# Nanobody design against a Nocardia stercoris protein kinase

The target is a serine/threonine protein kinase from Nocardia stercoris, possibly just one domain of it. The site spans strands bearing aromatic, aliphatic and charged side chains, plus an adjoining loop.

Target sequence: MAAAGPAEASTAWGAASVCGSGYWPLDQHSLGISTVYLAYNGSTDCVVNWLDTAHEGQRTFLGADVETAALRQDDYDFYYHYAGPVRLNAPGQCIYWGGMVGTDANHLSGNWQSGASHCN

Starting nanobody: EVQLVESGGGLVQPGGSLRLSCAASGFTFNVFSMAWFRQAPGKEREGVSGIRRDRGTTYYADSVKGRFTISSDNAKNTVYLQMNSLRPEDTAVYYCARGSKFHLDTLGPEDYDYWGKGTLVTVSS

Modelled complex:
């Protein structure tokens, strides 16, 4: 059985599909053993943090977040595949998006949040 | 295990300054919100100041704004509280606390899951 899954480009579209109908990939950021994907549908930003193929299926602490200066949505828990989707509709506002991955909330192997981005 | 150890408390005259330190261990320090609380005898524990680690956002109780400054040093896993223009009503045991969520920006004690033993600050003539 092949160990490698589909190409990373298909994971970006997988994340967009998890976000919902009409989403397309905008950006991504690797955390090492997972990748944070940003998707957009023309009005709403969505974030998914997806484990790489080597770790997918293993119970892992994962988080995804998206926020503006005033509002925040996040999802942090133990998952086997991905955290999120988390969504914000923030027309005319910059967003900050990111995620975390580790063995538990106290022991992260990766974390990141963007600077101000996607300001419409 | 998660540990928070405060130091730097002591006796100081009104108008004086102290710097408190909180050495943290046992967790990924740079992602958790951290805060200082205080408790005077016979009073409930109250929030003093907090720091949200991303973007360096800081927040303060109204009673200490302009006098106290929270900061952190990721290389030393340490949070500081610089206390200037101290008043007798600042007398309390000061506690360092770690937020139970990432990116926490409130000073409600119910949102903090680990606490130090405290360090006593006495402001008296």
């Amino acid at each position: 059985m092949a160990a490698a899954g589909p190409a990373e480009a298909s994971t970006a579209w997988g994340a967009a599909s998890v976000c919902g109908s009409g989403y397309w990939p905008l950006d991504q950021h690797s955390l090492g053993i997972s990748t944070v994907y940003l998707a957009y549908n023309g009005s709403t930003d969505c974030v998914v943090n997806w484990l790489d193929t080597a770790h997918e299926g293993q119970r892992t602490f994962l988080g995804a977040d998206v926020e503006t200066a005033a509002l925040r949505q996040d999802d942090y828990d133990f998952y086997y595949h991905y955290a999120g989707p988390v969504r914000l509709n923030a027309p005319g506002q910059c967003i900050y998006w990111g995620g975390m991955v580790g063995t538990d909330a106290n022991h992260l192997s990766g974390n990141w949040q963007s600077g101000a981005s996607h300001c419409n | 295990e998660v540990q928070l150890v405060e130091s730097g408390g002591g006796l100081v005259q009104p108008g004086g300054s102290l710097r408190l330190s909180c050495a943290a261990s046992g967790f990924t320090f740079n992602v958790f919100s951290m805060a200082w609380f205080r408790q005077a005898p016979g009073k409930e524990r109250e929030g003093v100041s907090g720091i949200r680690r991303d973007r360096g956002t800081t927040y303060y109780a109204d009673s200490v704004k302009g006098r106290f400054t929270i900061s952190s040093d990721n290389a030393k896993n340490t949070v500081y509280l610089q206390m200037n223009s101290l008043r007798p009503e600042d007398t309390a045991v000061y506690y360092c606390a770690r937020g139970s969520k990432f990116h926490l920006d409130t000073l409600g004690p119910e949102d903090y899951d680990y606490w130090g033993k405290g360090t006593l600050v006495t402001v008296s003539s």

Numbering runs sequentially along each chain, without an antibody scheme. Initially, the binder's CDR1 lies along target N106 and L108, CDR2 faces target E67, and CDR3 reaches target F61, R72, Y76 and M100. Every structure and binding verdict here comes from computation, not measurement. Each variant is made from the best design so far, called the parent, and compared with it.

1. T28Y: predicted binding deteriorates sharply versus the parent. Binder T28 hydrogen-bonds to the backbone of target N106 and L108 and rests against L108. Tyrosine is probably too long to reproduce these close contacts, and the variant cannot be placed reliably.

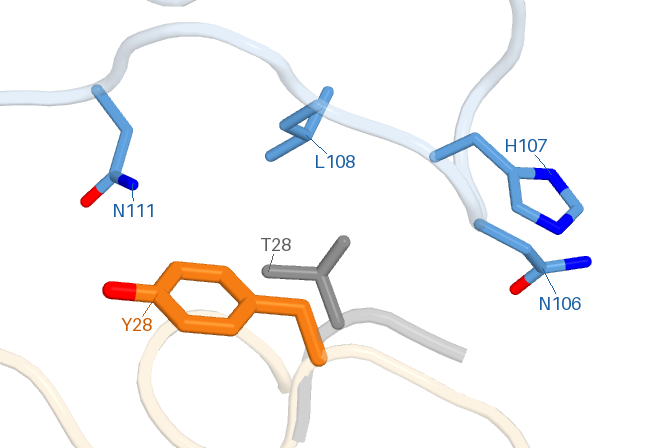
T28Y beside target N106, H107, L108 and N111, with the old side chain gray, the new one orange and target residues blue. Here and below, any dashes link polar atoms that lie close in one sampled model; the text follows the consensus of the predictions, so the two can differ.

2. Should G26R+R52K be made, recognition of the target is predicted to deteriorate greatly. Binder G26 grazes target N106 and H107, while R52 forms a salt bridge with target E67 near the like-charged R72. No dependable complex emerges. Arginine may crowd the loop, or lysine may bridge less well.

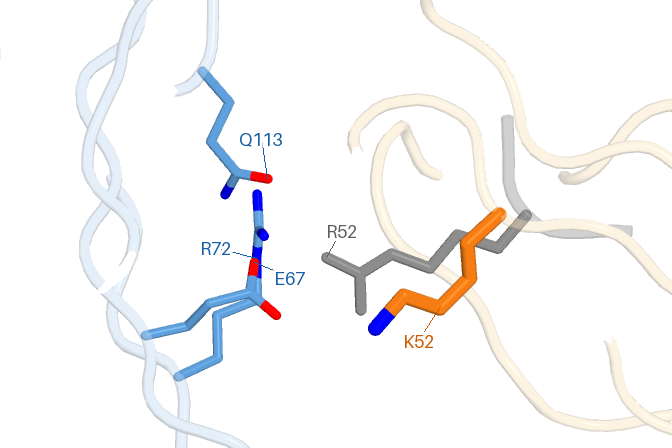
R52K with target E67, R72 and Q113.

3. Relative to the parent, F32V makes the nanobody a poorer predicted binder. Binder F32 only brushes target A105 and N106, so direct contacts hardly explain why the binding mode becomes uncertain. The ring may support the binder's own loops.

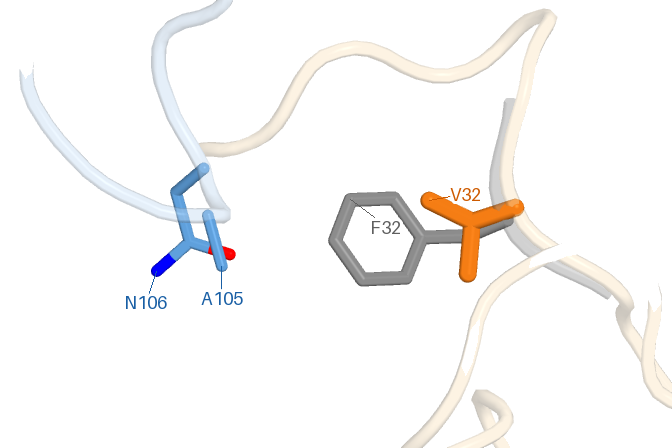
F32V with target A105 and N106.

4. Once F32S+R52Y+R98K+H103N is introduced, the nanobody is expected to bind far more weakly. Besides removing the F32 ring, the swaps take away the charge paired with target E67 and alter the hydrogen-bond partners of target N106 (binder R98) and R72 (binder H103). Placement is unreliable, and no single swap can be blamed.

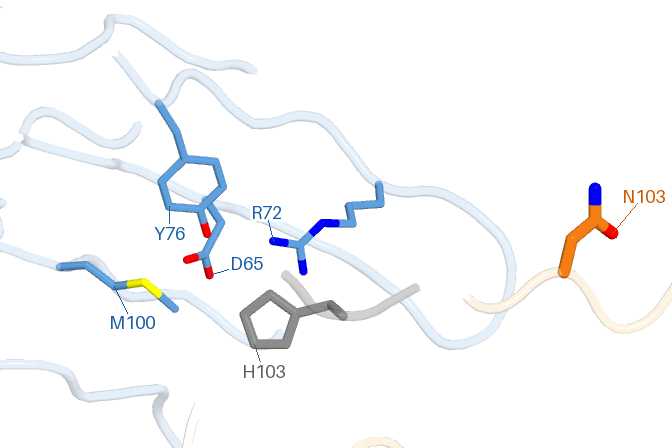
H103N, laid onto the parent's pose, with target D65, R72, Y76 and M100.

5. F102Y+H103Y: predicted binding improves over the parent. Binder Y102 keeps the ring's packing against target F61, Y76, M100 and A105, loses L108, and adds a hydrogen bond to the A105 backbone. Binder Y103 gives up histidine's hydrogen bond to target R72 but lies against both R72 and M100. The binder's G26 backbone also gains a hydrogen bond to target H107. Tyrosine plausibly suits a nonpolar patch with a polar rim, though neither swap is isolated. Both carry forward.

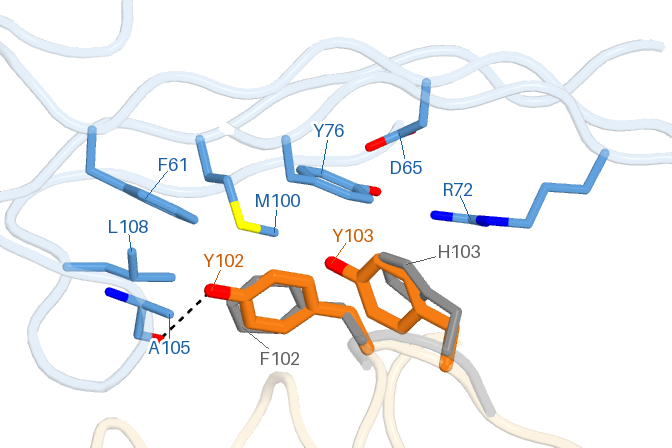
F102Y+H103Y with target F61, R72, Y76, M100 and A105.

6. With Y102Q, modelled recognition falls steeply. Glutamine can form hydrogen bonds but has no ring to lay against target F61, Y76 and M100. The lack of a credible complex suggests that this aromatic packing is central.

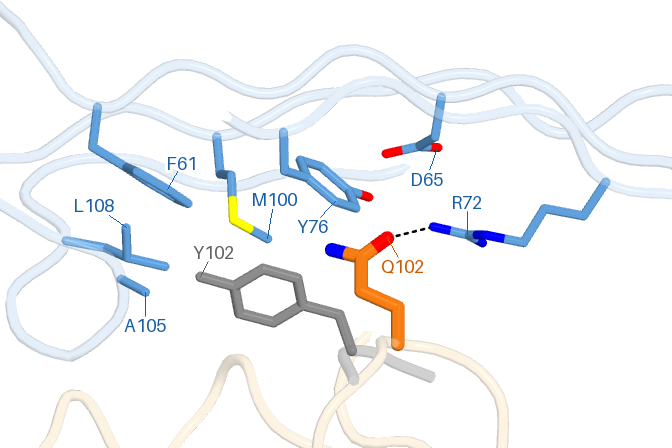
Y102Q with target F61, Y76, M100 and A105.

7. Compared with the parent, G26S+R52W+R55M+Y103Q gives a much poorer predicted binder. Both arginines that pair with target E67 disappear, along with the ring against target R72 and M100, and serine may constrain the backbone near target H107. Any of these could account for the unresolved binding mode.

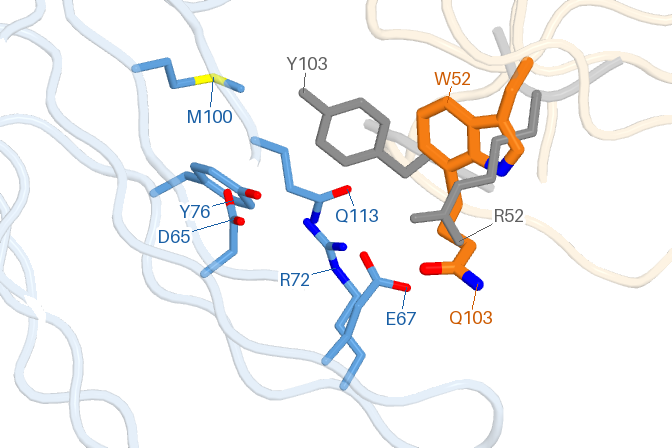
R52W+Y103Q, laid onto the parent's pose, with target E67, R72 and M100.

8. After F27V+R55E+R98K+Y102R, predicted binding becomes far weaker. Binder F27 and R98 both contact target N106 in the parent. R55E would set an acid against target E67, and Y102R would put a charge on the nonpolar patch. Both look unfavorable, but there is no trustworthy structure to check.

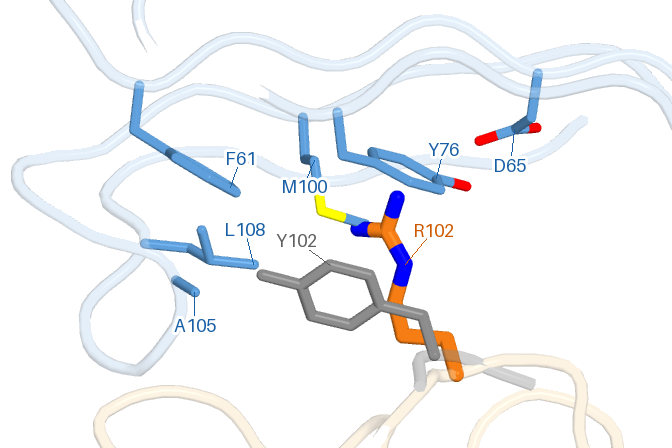
Y102R, laid onto the parent's pose, with target F61, Y76, M100 and A105.

9. F27A+T28L+F32V+D54L: computed binding deteriorates greatly. Removing binder D54 could ease repulsion from target E67, but CDR1 simultaneously loses two rings and a hydroxyl near target N106. Those losses may dominate, and the nanobody finds no convincing position.

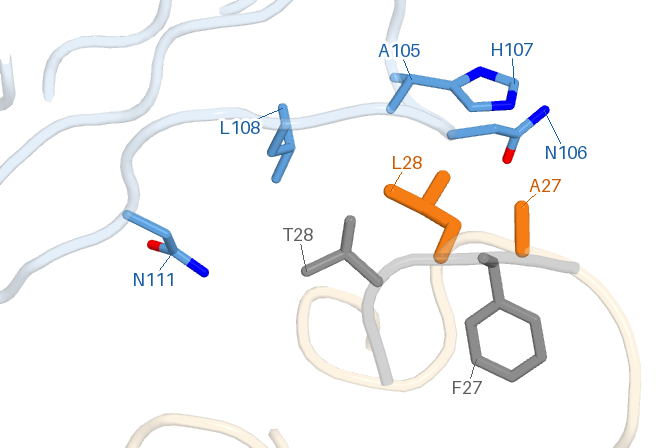
F27A+T28L with target A105, N106, H107 and L108.

10. Should N30D+V31N+Y102K+Y103F be made, recognition is expected to suffer severely. In the parent, N30 hydrogen-bonds to target N111, V31 nestles against target L108 and N111, and the two tyrosines cover the patch around target M100. The new contacts are uncertain, though polar replacements at binder 31 and 102 plausibly spoil the packing.

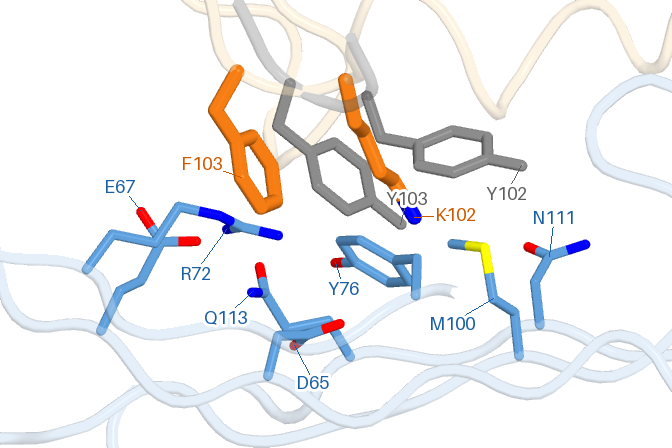
Y102K+Y103F, laid onto the parent's pose, with target R72, Y76 and M100.

11. Relative to the parent, G108D makes the nanobody a better predicted binder. This binder CDR3 position has no persistent target contact as either glycine or aspartate, so contacts do not explain the gain. A less flexible loop or altered overall charge might contribute. The swap carries forward.

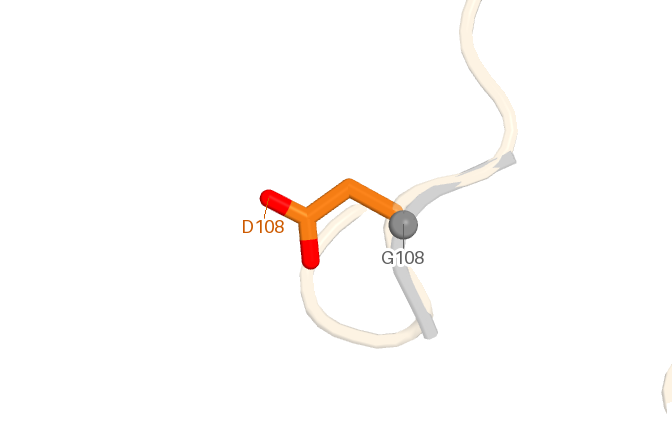
G108D in the binder, with no target residue near enough to draw.

12. Once Y102F+Y103F is introduced, modelled binding becomes far weaker. Binder F102 retains the packing but loses the hydrogen bond to target A105. Binder F103 stays on target R72 and M100 while trading Q113 for Y76, and the bond from binder G26 to target H107 disappears. Since both rings still pack, one or both hydroxyls appear to matter.

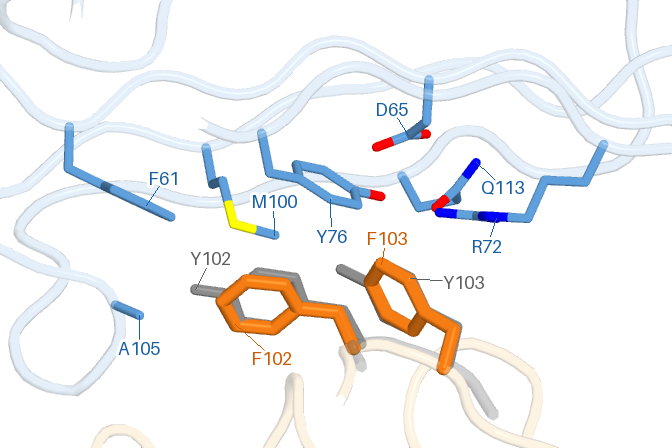
Y102F+Y103F with target F61, R72, Y76, M100, A105 and Q113.

13. D54N+P109E: predicted binding holds roughly steady. Binder N54 replaces a like-charge approach to target E67 with a hydrogen bond to Q113, while binder position 109 has no lasting target contact either way. Binder V31 loses its packing on target M100, perhaps offsetting any benefit. The parent stays.

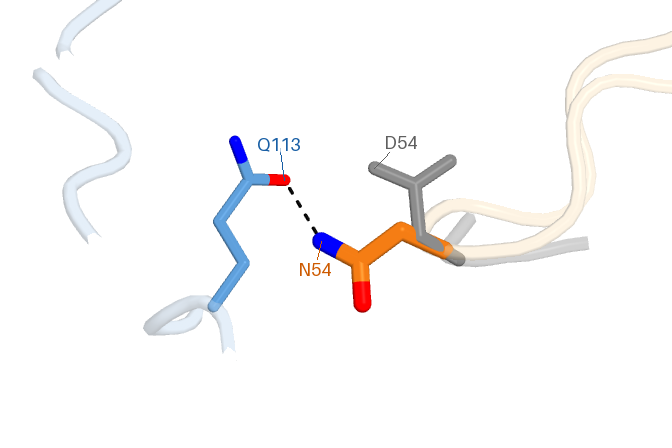
D54N with target Q113.

14. With R55V, recognition is predicted to deteriorate. Binder R55 forms a salt bridge with target E67 and leans on Y96, whereas valine merely grazes target Q113. Binder V31 also slips off target M100, and binder D54 no longer approaches target E67. Arginine's charge and reach probably both count.

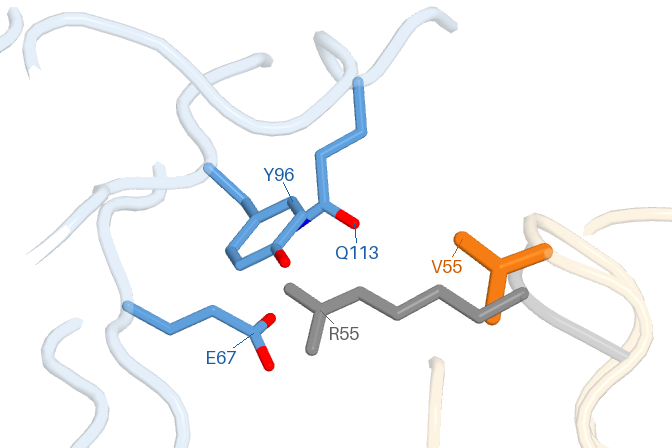
R55V with target E67, Y96 and Q113.

15. Against the parent, R55N+Y102F yields a far poorer predicted binder. The swaps remove a charge paired with target E67 and the hydroxyl directed at target A105. No reliable arrangement emerges, possibly because two anchors weaken together.

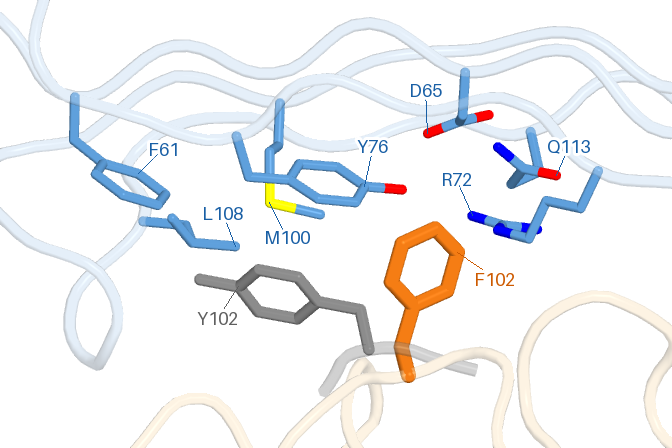
Y102F, laid onto the parent's pose, with target F61, Y76 and M100.

16. Once S33V+R53L+D54N+P109E is introduced, the nanobody becomes a tighter predicted binder. Binder positions 33, 53 and 109 lack persistent target contacts before and after. N54 removes the acid near target E67 and just brushes Q113, while binder Y103 loses contact with target M100. Because D54N+P109E alone changes little, S33V or R53L probably contributes, perhaps by shaping the loops, but the contacts do not show how. All four carry forward.

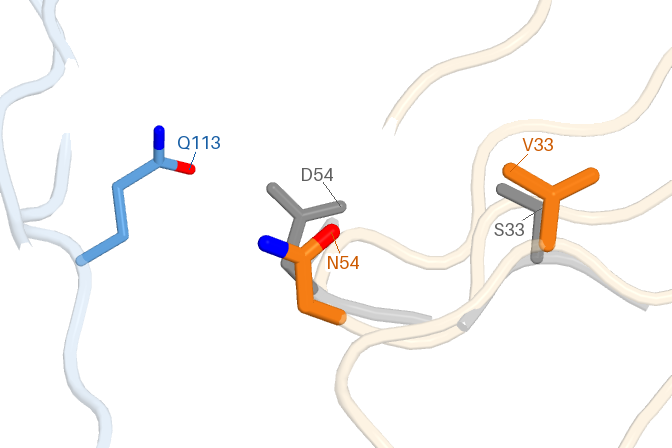
S33V+D54N with target Q113.

17. T28L: predicted binding deteriorates sharply. Leucine could in principle pack against target L108, but it lacks threonine's hydroxyl for bonding to the target backbone, and the complex becomes uncertain. Together with T28Y, this suggests a need for a small hydrogen-bonding side chain.

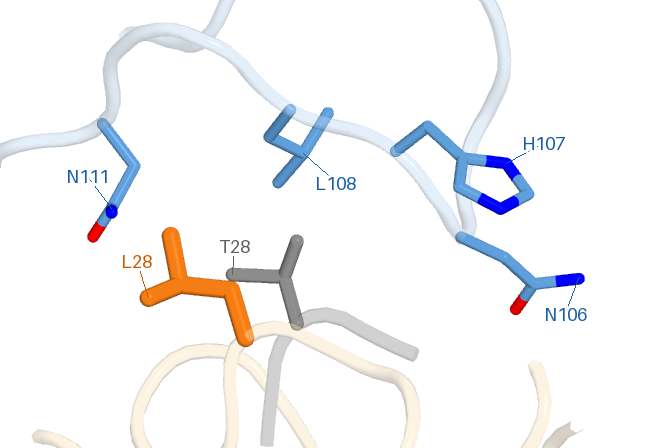
T28L with target N106, H107, L108 and N111.

18. Should N30Q+V31F+F32Y+Y102F be made, computed recognition will decline steeply. The CDR1 swaps enlarge side chains facing target N111, M100, L108 and N106, while Y102F removes the hydroxyl that bonds to target A105. Crowding, the lost bond or both could explain why no clear binding mode remains.

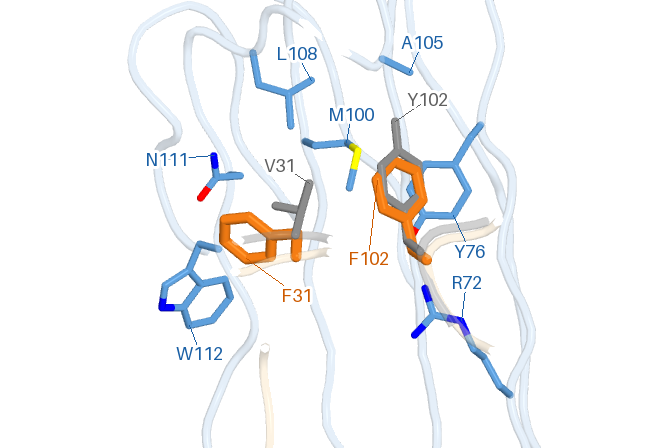
V31F+Y102F with target Y76, M100, A105, L108 and N111.

The best design overall is variant 16, which carries S33V+R53L+D54N+F102Y+H103Y+G108D+P109E. Its interface is confidently modelled, and its predicted binding is far better than that of the starting nanobody.

Final sequence: EVQLVESGGGLVQPGGSLRLSCAASGFTFNVFVMAWFRQAPGKEREGVSGIRLNRGTTYYADSVKGRFTISSDNAKNTVYLQMNSLRPEDTAVYYCARGSKYYLDTLDEEDYDYWGKGTLVTVSS

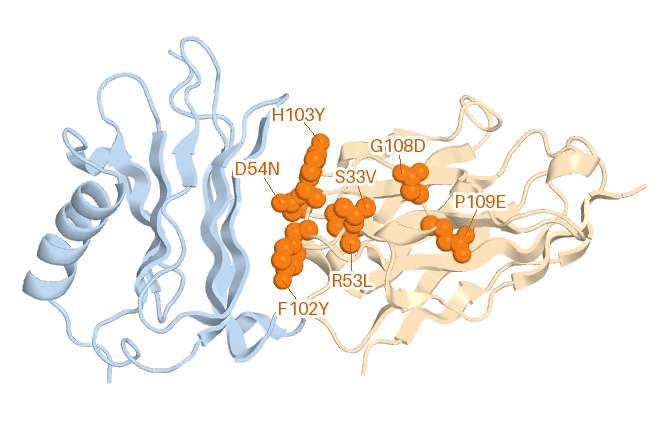
The final complex, with the target pale blue, the binder pale orange and side chains that differ from the start as orange spheres.

For this target, the predictions favor tyrosines at binder 102 and 103, the first covering target F61, Y76 and M100 while bonding to the A105 backbone, the second resting on target R72. They favor threonine at binder 28, against the backbone of target N106 and L108, and arginine at binder 55, reaching target E67 and Y96. Binder F32 is worth keeping despite its slight contact. Binder G26, F27, N30, V31, R52 and R98 complete the modelled interface, although none is tested alone. Away from direct contact, the predictions favor binder D108 and the combination of V33, L53, N54 and E109. They disfavor bulk at binder 28, a short neutral side chain at 55, loss of the ring at 102, and removal of both hydroxyls at 102 and 103.